# Designing a minibinder against a DUF1840 domain-containing protein

This site, on a DUF1840 domain-containing protein from Burkholderiaceae, poses a mixed chemical problem. An exposed strand edge offers backbone hydrogen bonds, hydrophobic side chains lie beside it, and charged and polar groups surround both. A partner has to cover the greasy surface without burying polar groups unsatisfied.

Target sequence: MFTRVIEKEPIMLITFQSTASPDVVMLRDLAQYLLGLVGKRLGERGVIRRDELPGAIGRLEAAISEDVTAQAALEALHRSPGNQRESNHGLSQRAWPFLDMMREARKSDADIIWGL

Starting binder, 93 residues: SEEERERAEREILEGMSKEELIEEIERILDEAAKEGKPVPKYFNLYSEENGIKFGASASSPRSILEAFKESEDEFSEELLREIALAILRSLRR

Modelled complex:
Amino acid sequence: MFTRVIEKEPIMLITFQSTASPDVVMLRDLAQYLLGLVGKRLGERGVIRRDELPGAIGRLEAAISEDVTAQAALEALHRSPGNQRESNHGLSQRAWPFLDMMREARKSDADIIWGL
Amino acid sequence: SEEERERAEREILEGMSKEELIEEIERILDEAAKEGKPVPKYFNLYSEENGIKFGASASSPRSILEAFKESEDEFSEELLREIALAILRSLRR
């Protein structure tokens, strides 16, 4: 017999800032996940330094590529017909605003910061 | 202080219904447009609880507002309050 009391955490939005682009706002759990992919921890505040951006971009791009491959493999295994309105939000869709921000910051030699 | 300002804003917003929150977001965005201040470029609101992917261009405050109006029944008061606070934080920059 399994019984668990689960309390919802408050909704928290994290705002990412760079002089290279307008702010990108995310839910905390998404921010924590994406930062983890690029080797960072969310923390109360933080930075992706401009010298870290090429590596961070590469890591996120690789994770997206791996996700696409894994999704294709799962579809082949399940033999499900594709559903173009599937609500499954792939990593590419969830990450692209952050990836775009990192690419703009790299072009402009700017940091990305959060938790001000 | 910045913390005191945000606390006061949160207290005001906590008294609002969903309809009032939508109207307040509209007022904030209208004020930003009058002052030529940028708003956040994207709200990346993927969540297990909501099941909604939401993204809005910062280039059109009306576009952000229209998305909220079209999806109001899927947005909680808590989420709308946090969105309003995030816009206010960006505008104080």
């Amino acid at each position: 017999m399994f019984t668990r009391v689960i309390e919802k955490e408050p909704i928290m939005l994290i705002t990412f800032q760079s002089t290279a682009s307008p702010d990108v706002v995310m839910l905390r759990d998404l921010a924590q996940y994406l930062l983890g992919l690029v080797g960072k921890r969310l923390g109360e505040r933080g930075v992706i330094r401009r010298d870290e951006l090429p590596g961070a971009i590469g890591r996120l791009e690789a994770a997206i590529s791996e996700d696409v491959t894994a999704q294709a493999a799962l579809e082949a295994l399940h033999r499900s017909p594709g559903n173009q309105r599937e609500s499954n939000h792939g990593l590419s869709q969830r990450a692209w605003p952050f990836l775009d921000m990192m690419r703009e910051a790299r072009k402009s030699d700017a940091d990305i910061i959060w938790g001000l | 202080s910045e913390e005191e300002r945000e606390r006061a804003e949160r207290e005001i917003l906590e008294g609002m219904s969903k309809e009032e929150l939508i109207e307040e977001i509209e007022r904030i965005l209208d004020e930003a447009a009058k002052e030529g201040k940028p708003v956040p470029k994207y709200f990346n609101l993927y969540s297990e609880e909501n099941g909604i992917k939401f993204g809005a261009s910062a280039s059109s405050p009306r576009s952000i507002l229209e998305a909220f109006k079209e999806s109001e029944d899927e947005f909680s008061e808590e989420l709308l309050r946090e969105i309003a606070l995030a816009i206010l934080r960006s505008l104080r920059r």

Every structure and every change in binding described here is a computational prediction that no measurement has confirmed.

At the start, the binder's first strand, Y42 to N44, pairs with the target's strand at V25 and L27. The binder's fourth helix lies across target I11, L13 and V25, and binder S90 and R93 bond to target D23. Each design is made from, and compared with, the template, meaning the best design so far.

## Design 1: E to F at position 78, A to F at position 86

When introduced into this binder, these edits are predicted to impair binding severely. In the template, E78 rests on target I11 and hydrogen-bonds to its backbone, while A86 sits against target V25. Phenylalanine cannot make that bond and may be too bulky at 86, but the variant has no reliable pose in which to check either idea.

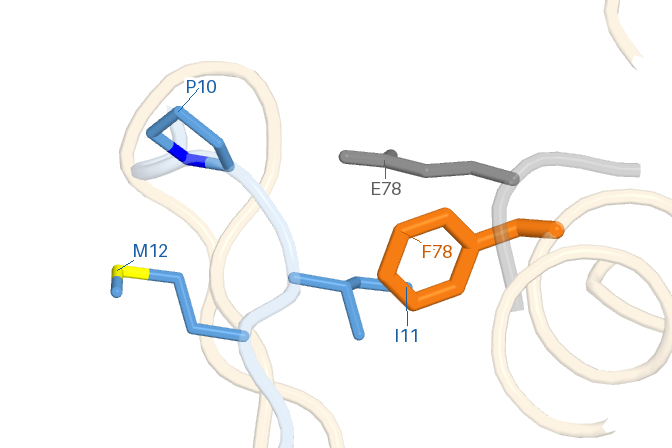
E to F at position 78, laid onto the template's pose near target P10, I11 and M12, with the old side chain gray, the new one orange and target residues blue. These views use one predicted model apiece and draw its polar contacts as dashes; some don't hold up in repeat predictions, and the text doesn't count them.

## Design 2: F to Y at position 43, E to F at position 82

Per the model, this pair probably lowers affinity a great deal. Binder F43 normally lies on target V25, and E82 on target I11 and L13. Aromatic rings look reasonable beside such residues, yet the complex cannot be placed with confidence, so contacts do not explain the loss.

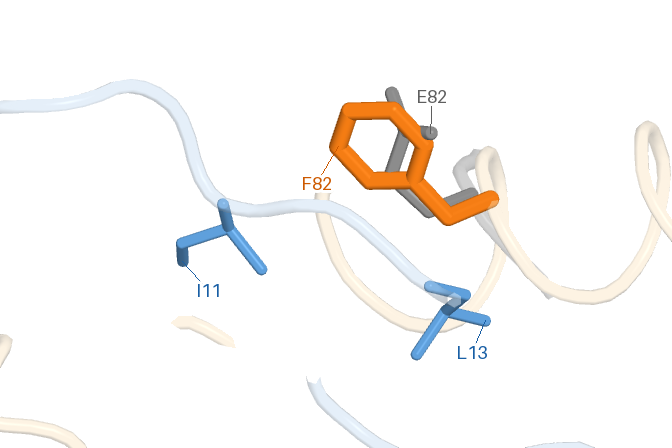
E to F at position 82, with target I11 and L13.

## Design 3: A to V at position 86, R to L at position 89, R to S at position 93

If tested, this design is expected to come out far behind the template. Serine is too short and lacks the charge to replace binder R93, which forms a salt bridge with target D23 and leans on target Q17. Valine adds bulk against target V25, while binder R89 only grazes target L13 and T15. No dependable pose emerges, and the cause remains open.

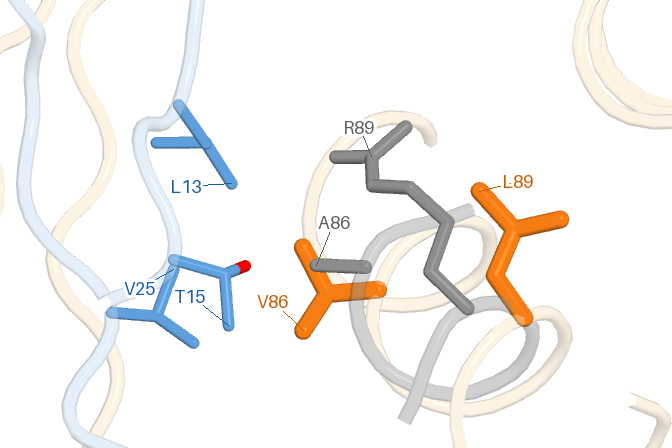
A to V at position 86 and R to L at position 89, laid onto the template's pose beside target L13, T15 and V25.

## Design 4: F to D at position 43, I to R at position 52

This variant loses much of its predicted affinity. Where binder F43 covered target V25, D43 bonds to that residue's backbone and touches target P97. Binder K41 also pairs with V25, while Y42 gives up its own bond there and its contact with target W96. The strand appears to slip out of register, perhaps because a carboxylate suits this hydrophobic surface poorly. Position 52 has no lasting target contact in either form.

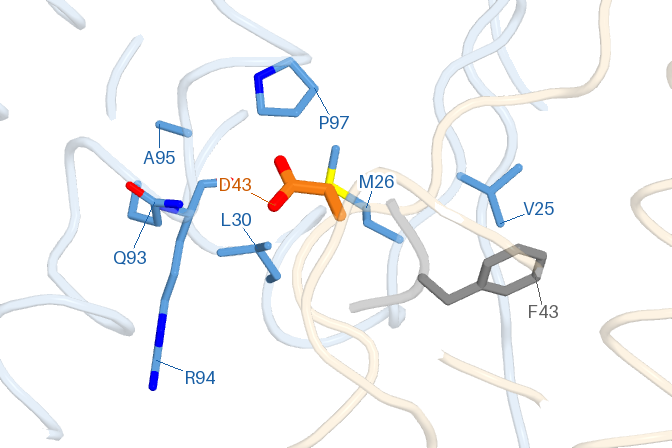
F to D at position 43, with the old binder laid onto the new pose near target V25, M26 and P97.

## Design 5: N to L at position 44, L to A at position 91

The variant shows improved binding in the prediction. Binder N44 held a polar amide against target M26 and L30, with a hydrogen bond to the backbone of target R94. L44 gives up that bond, keeps the backbone pairing with target V25 and L27, and nestles among target V24, M26, L30 and P97. Binder R89 also gains a bond to target T15.

Position 91 stays clear of the target, so a better hydrophobic fit at 44 is the likely explanation, although it is not tested alone. Both edits are carried into the new template.

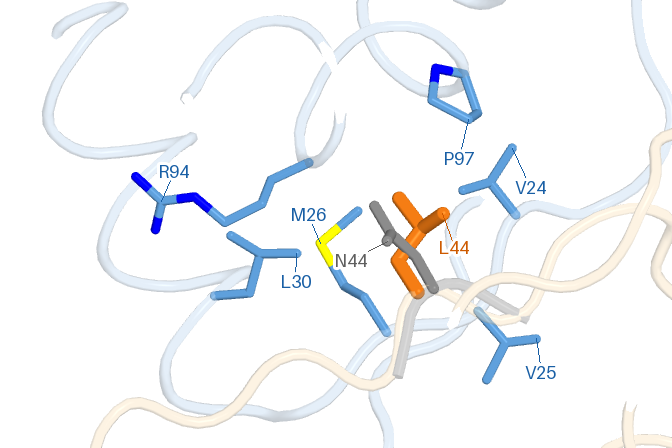
N to L at position 44, among target V24, V25, M26, L30, R94 and P97.

## Design 6: Y to S at position 46, K to H at position 53, L to Y at position 79

The computed affinity of this design trails the template's. Binder Y46 lay against target H89 and R94, whereas the short serine only brushes target L27. H53 loses the lysine's faint contact with target H89. Binder Y79 keeps target I11 and adds L27, which apparently does not make up for the contacts lost.

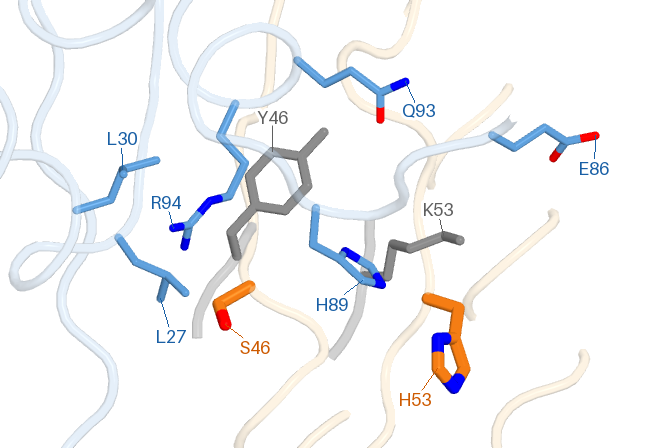
Y to S at position 46 and K to H at position 53, near target L27, H89 and R94.

## Design 7: K to F at position 41, K to T at position 53, L to V at position 79

Introduced together, these edits are predicted to impair binding sharply. In the template, K41 rests on target P22 and pairs with the backbone of target D23, L79 touches target I11, and K53 hardly reaches the target. The variant yields no trustworthy pose, so none of the three can be singled out.

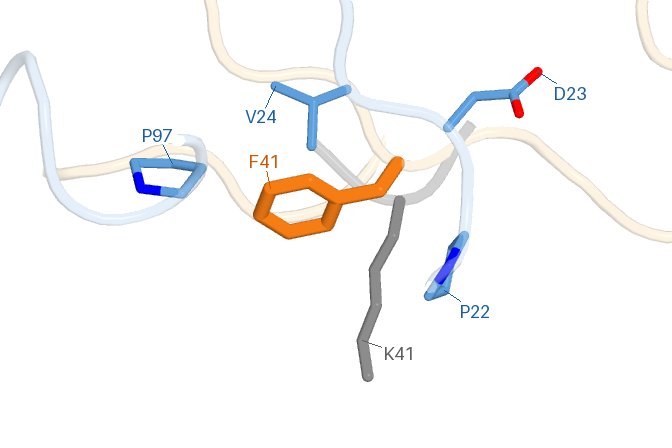
K to F at position 41, with target P22, D23, V24 and P97.

## Design 8: P to R at position 40, Y to D at position 46

Per the model, these edits probably cost much of the affinity. Binder D46 forms a salt bridge with target R94, but R40 touches only target P22, where the proline covered D23 and V25. The pose shifts, binder K41 loses its backbone bond to target D23, and Y42 leaves target V24 and P97. The new charge pair seems poor compensation for a disturbed strand.

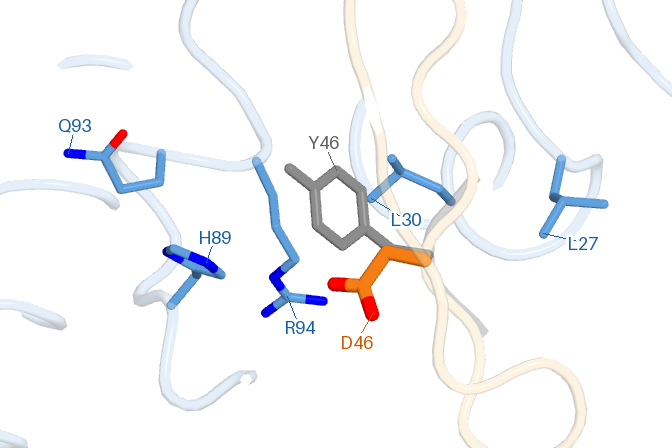
Y to D at position 46, near target L27, H89 and R94.

## Design 9: L to H at position 45, S to V at position 47, K to R at position 53

In a test, this design would be expected to finish far behind the template. Binder H45 adds target D29 and L30 to the leucine's contact with L27, while V47 and R53 lose the light contacts of their predecessors. The binder moves, and its L44 loses the backbone bonds to target V25 and L27. That broken pairing plausibly outweighs the extra side-chain contacts.

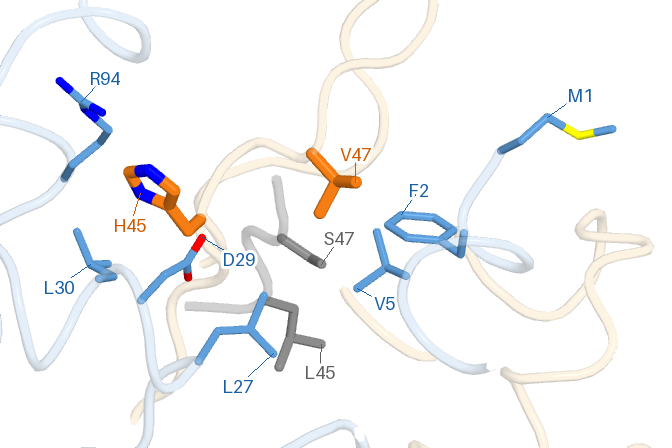
L to H at position 45 and S to V at position 47, with the old binder laid onto the new pose near target L27, D29 and L30.

## Design 10: Y to E at position 46, N to Y at position 50, S to I at position 59

This variant gains predicted affinity. Binder N50 had no regular target contact, but Y50 lies on target I11 and L27 and hydrogen-bonds to the backbone of target E9 and P10. Tyrosine suits such a spot, offering a ring for the hydrophobic residues and a hydroxyl for the loop. Binder E46 trades the old ring's packing for a hydrogen bond to target H89, and I59 stays off the target.

Elsewhere, binder F43 reaches target L13 and S57 engages target Q93 and R94, while Y42 and L44 leave target V24. The credit cannot be divided, and all three edits enter the template.

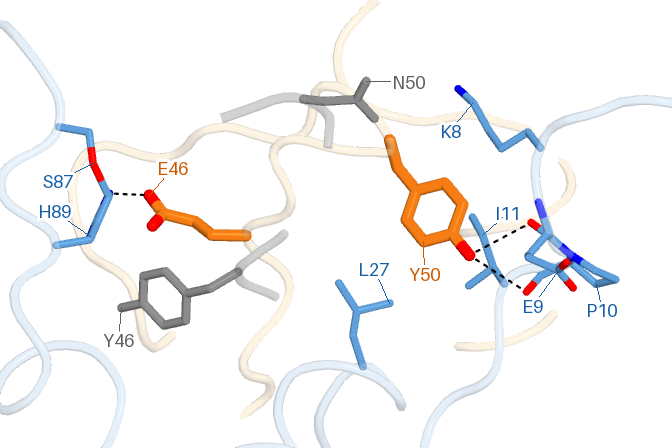
Y to E at position 46 and N to Y at position 50, with target E9, P10, I11, L27 and H89.

## Design 11: Y to L at position 42, L to Y at position 44

The modelled variant shows greatly reduced binding. Both binder positions lose their backbone bonds and only skim the target's strand. Position 42 no longer covers target W96 and P97, and position 44 leaves target M26, L30 and P97. The swap preserves composition, which suggests that shape matters: tyrosine may be too large at 44, and leucine may not replace the flat ring at 42.

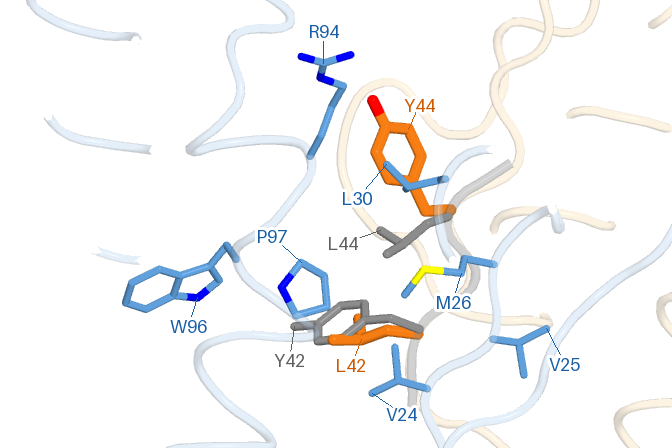
L to Y at position 44 and Y to L at position 42, near target V25, M26, L30, W96 and P97.

## Design 12: S to G at position 17, E to K at position 49, S to P at position 57

The predicted affinity of this design about equals the template's. Binder E49 sits near the like-charged target D29, and K49 replaces that repulsion with salt bridges to target D29 and E9. Binder P57 keeps contact with target H89, Q93 and R94 but loses the bond to Q93's backbone. Position 17 is off the interface. The effects may cancel or each be small, and the template is retained.

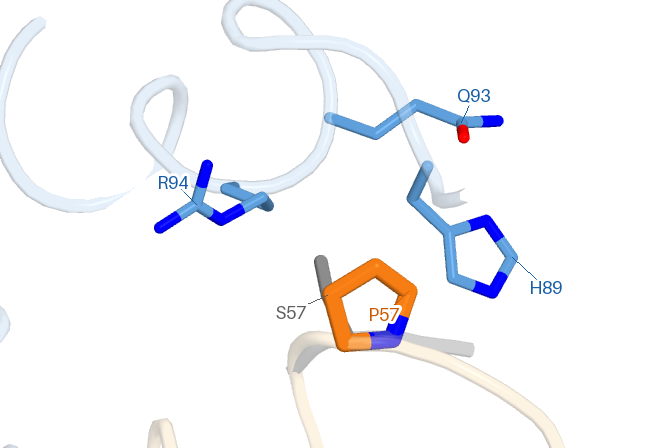
S to P at position 57, with target H89, Q93 and R94.

## Design 13: F to E at position 43, F to Q at position 54, E to K at position 78

When introduced into the template, these edits are predicted to impair binding heavily, and no convincing pose is found. Binder F43 normally covers target L13 and V25, E78 bonds to the backbone of target I11, and F54 just grazes target H89. As in design 4, an acid at 43 is a suspect, though the other edits could contribute.

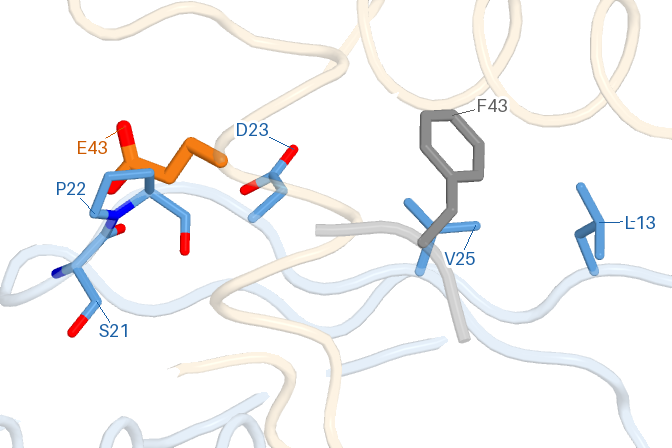
F to E at position 43, laid onto the template's pose near target L13, D23 and V25.

## Design 14: L to F at position 45, E to R at position 78

Per the model, this pair probably lowers affinity substantially. Binder F45 keeps target L13 and adds L27. R78 still touches target I11, but its backbone partner changes from I11 to target E9. Meanwhile binder E46, Y50 and S57 lose their hydrogen bonds to target H89, E9 and Q93, respectively. Those losses may outweigh the new contacts, which include a salt bridge from binder E46 to target R94.

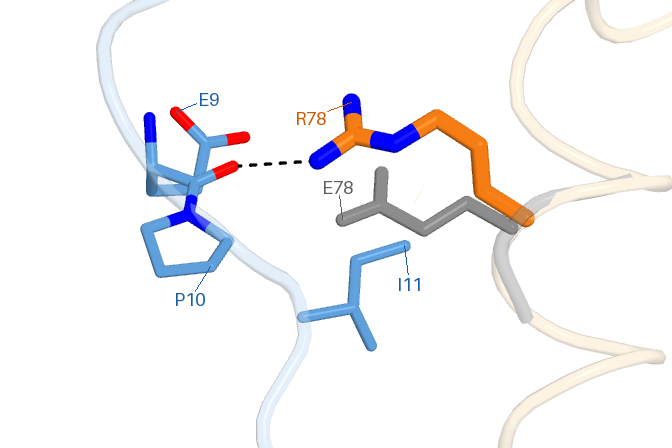
E to R at position 78, with target E9, P10 and I11.

## Design 15: V to R at position 39, Y to I at position 42, E to L at position 46

If tested, this design should, by prediction, land far behind the template. Binder I42 touches target V25 but loses the backbone bond and the contacts with target W96 and P97. L46 cannot hydrogen-bond to target H89, and R39 remains marginal near target P22. The pose shifts, with binder K41 and F43 now pairing to V25. This resembles the slip in design 4 and suggests that the ring at 42 helps hold the register.

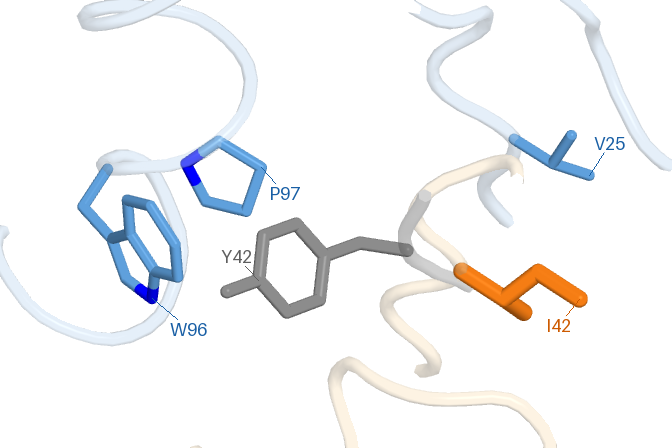
Y to I at position 42, with target V25, W96 and P97.

## Design 16: E to K at position 49, E to Q at position 82

This variant roughly keeps its predicted affinity. Binder K49 again forms salt bridges with target E9 and D29. Q82, whose amide can both donate and accept, bonds to the backbone of target I11 and L13, while binder E78 loses its bond to I11. Binder R93 gains bonds to the backbone of target S18 and S21. These added polar contacts bring no clear benefit, perhaps because water satisfies the same groups in the free proteins. Neither edit is kept.

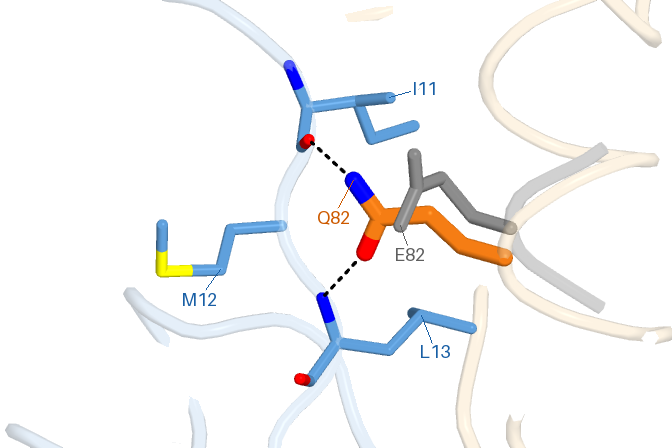
E to Q at position 82, with target I11, M12 and L13.

## Design 17: R to I at position 5, S to P at position 57

The variant shows essentially unchanged binding in the model. Binder position 5 has no lasting target contact. P57 lies on target Q93 and R94 but gives up the serine's backbone bond to Q93 and its contact with target H89. Together with design 12, this suggests that the bond is dispensable. The template stays as it is.

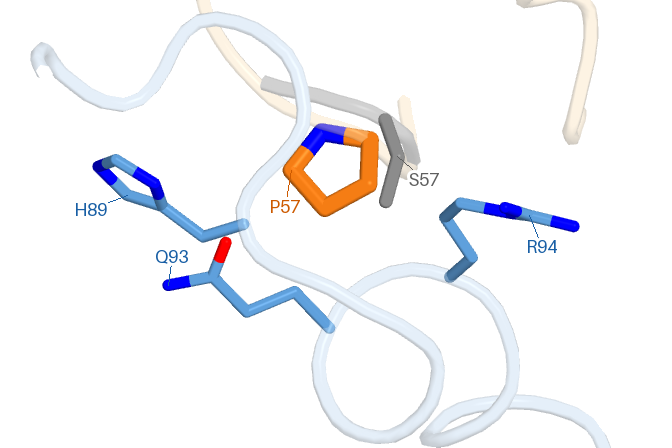
S to P at position 57, beside target H89, Q93 and R94.

## Design 18: F to L at position 43, E to R at position 82

The computed affinity conferred by these edits falls below the template's. Binder L43 keeps target V25 but no longer reaches L13, while R82 touches target L13 and bonds to the backbone of I11. Binder K41 and Y42 lose their backbone bonds to target D23 and V25. The smaller side chain at 43 may brace the strand less well, though the arginine could share the responsibility.

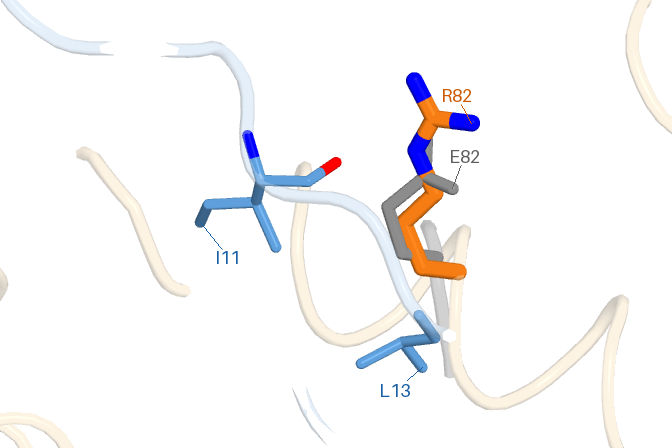
E to R at position 82, with target I11 and L13.

## Design 19: E to Y at position 46, F to I at position 68, E to Q at position 82

Placed in this binder, these edits are predicted to impair binding. Y46 returns to packing against target H89 and R94 in place of the hydrogen bond to H89, and binder S57 loses contact with R94. Q82 bonds to the backbone of target L13, and binder E78 again loses its bond to target I11. Since design 16 tolerates Q82, suspicion falls on position 46 or on position 68, which is off the interface but could affect the binder's fold.

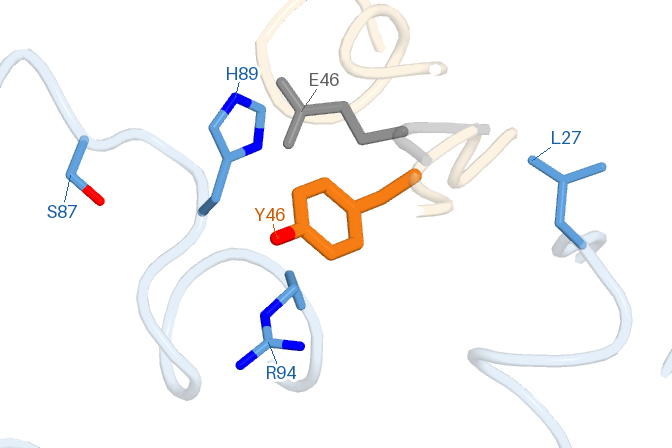
E to Y at position 46, with target L27, S87, H89 and R94.

## What this target wants from a binder

The best design overall is design 10, which has a confidently modelled interface and is predicted to bind far better than the start. It carries L44 and A91 from design 5, plus E46, Y50 and I59.

Final sequence: SEEERERAEREILEGMSKEELIEEIERILDEAAKEGKPVPKYFLLESEEYGIKFGASAISPRSILEAFKESEDEFSEELLREIALAILRSARR

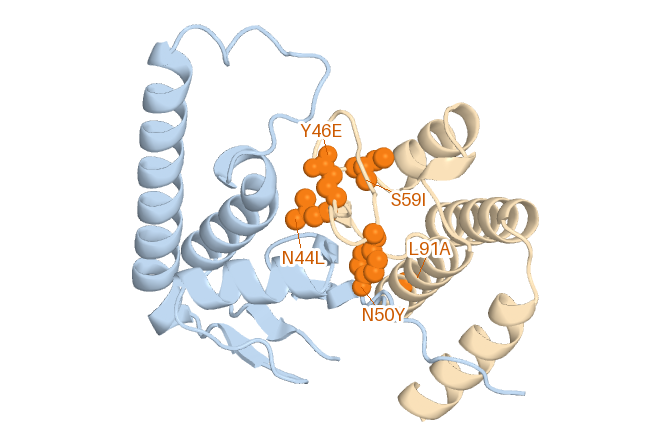
The whole final complex, with the target pale blue, the binder pale orange and the side chains that differ from the start as orange spheres.

The predictions favor an intact backbone pairing between binder positions 41, 42 and 44 and target D23, V25 and L27. Around it they favor tyrosine at 42 against target W96 and P97, phenylalanine at 43 over target L13 and V25, and leucine at 44 against target M26, L30 and P97. On the flanks, they favor tyrosine at 50, covering target I11 and L27 while bonding to the nearby loop, together with glutamate at 46, reaching target H89.

They also favor keeping binder P40 and L45 beside the strand, E78 on target I11, a small residue at 86 over target V25, and S90 and R93 on target D23. Binder K49, P57 and Q82 appear tolerated but offer no clear predicted gain. Because every edit comes with others, these preferences are all inferences.

The things to avoid are acids at 43, aliphatic replacements at 42, a large ring at 44, and any edit that adds a local contact while disturbing the strand pairing.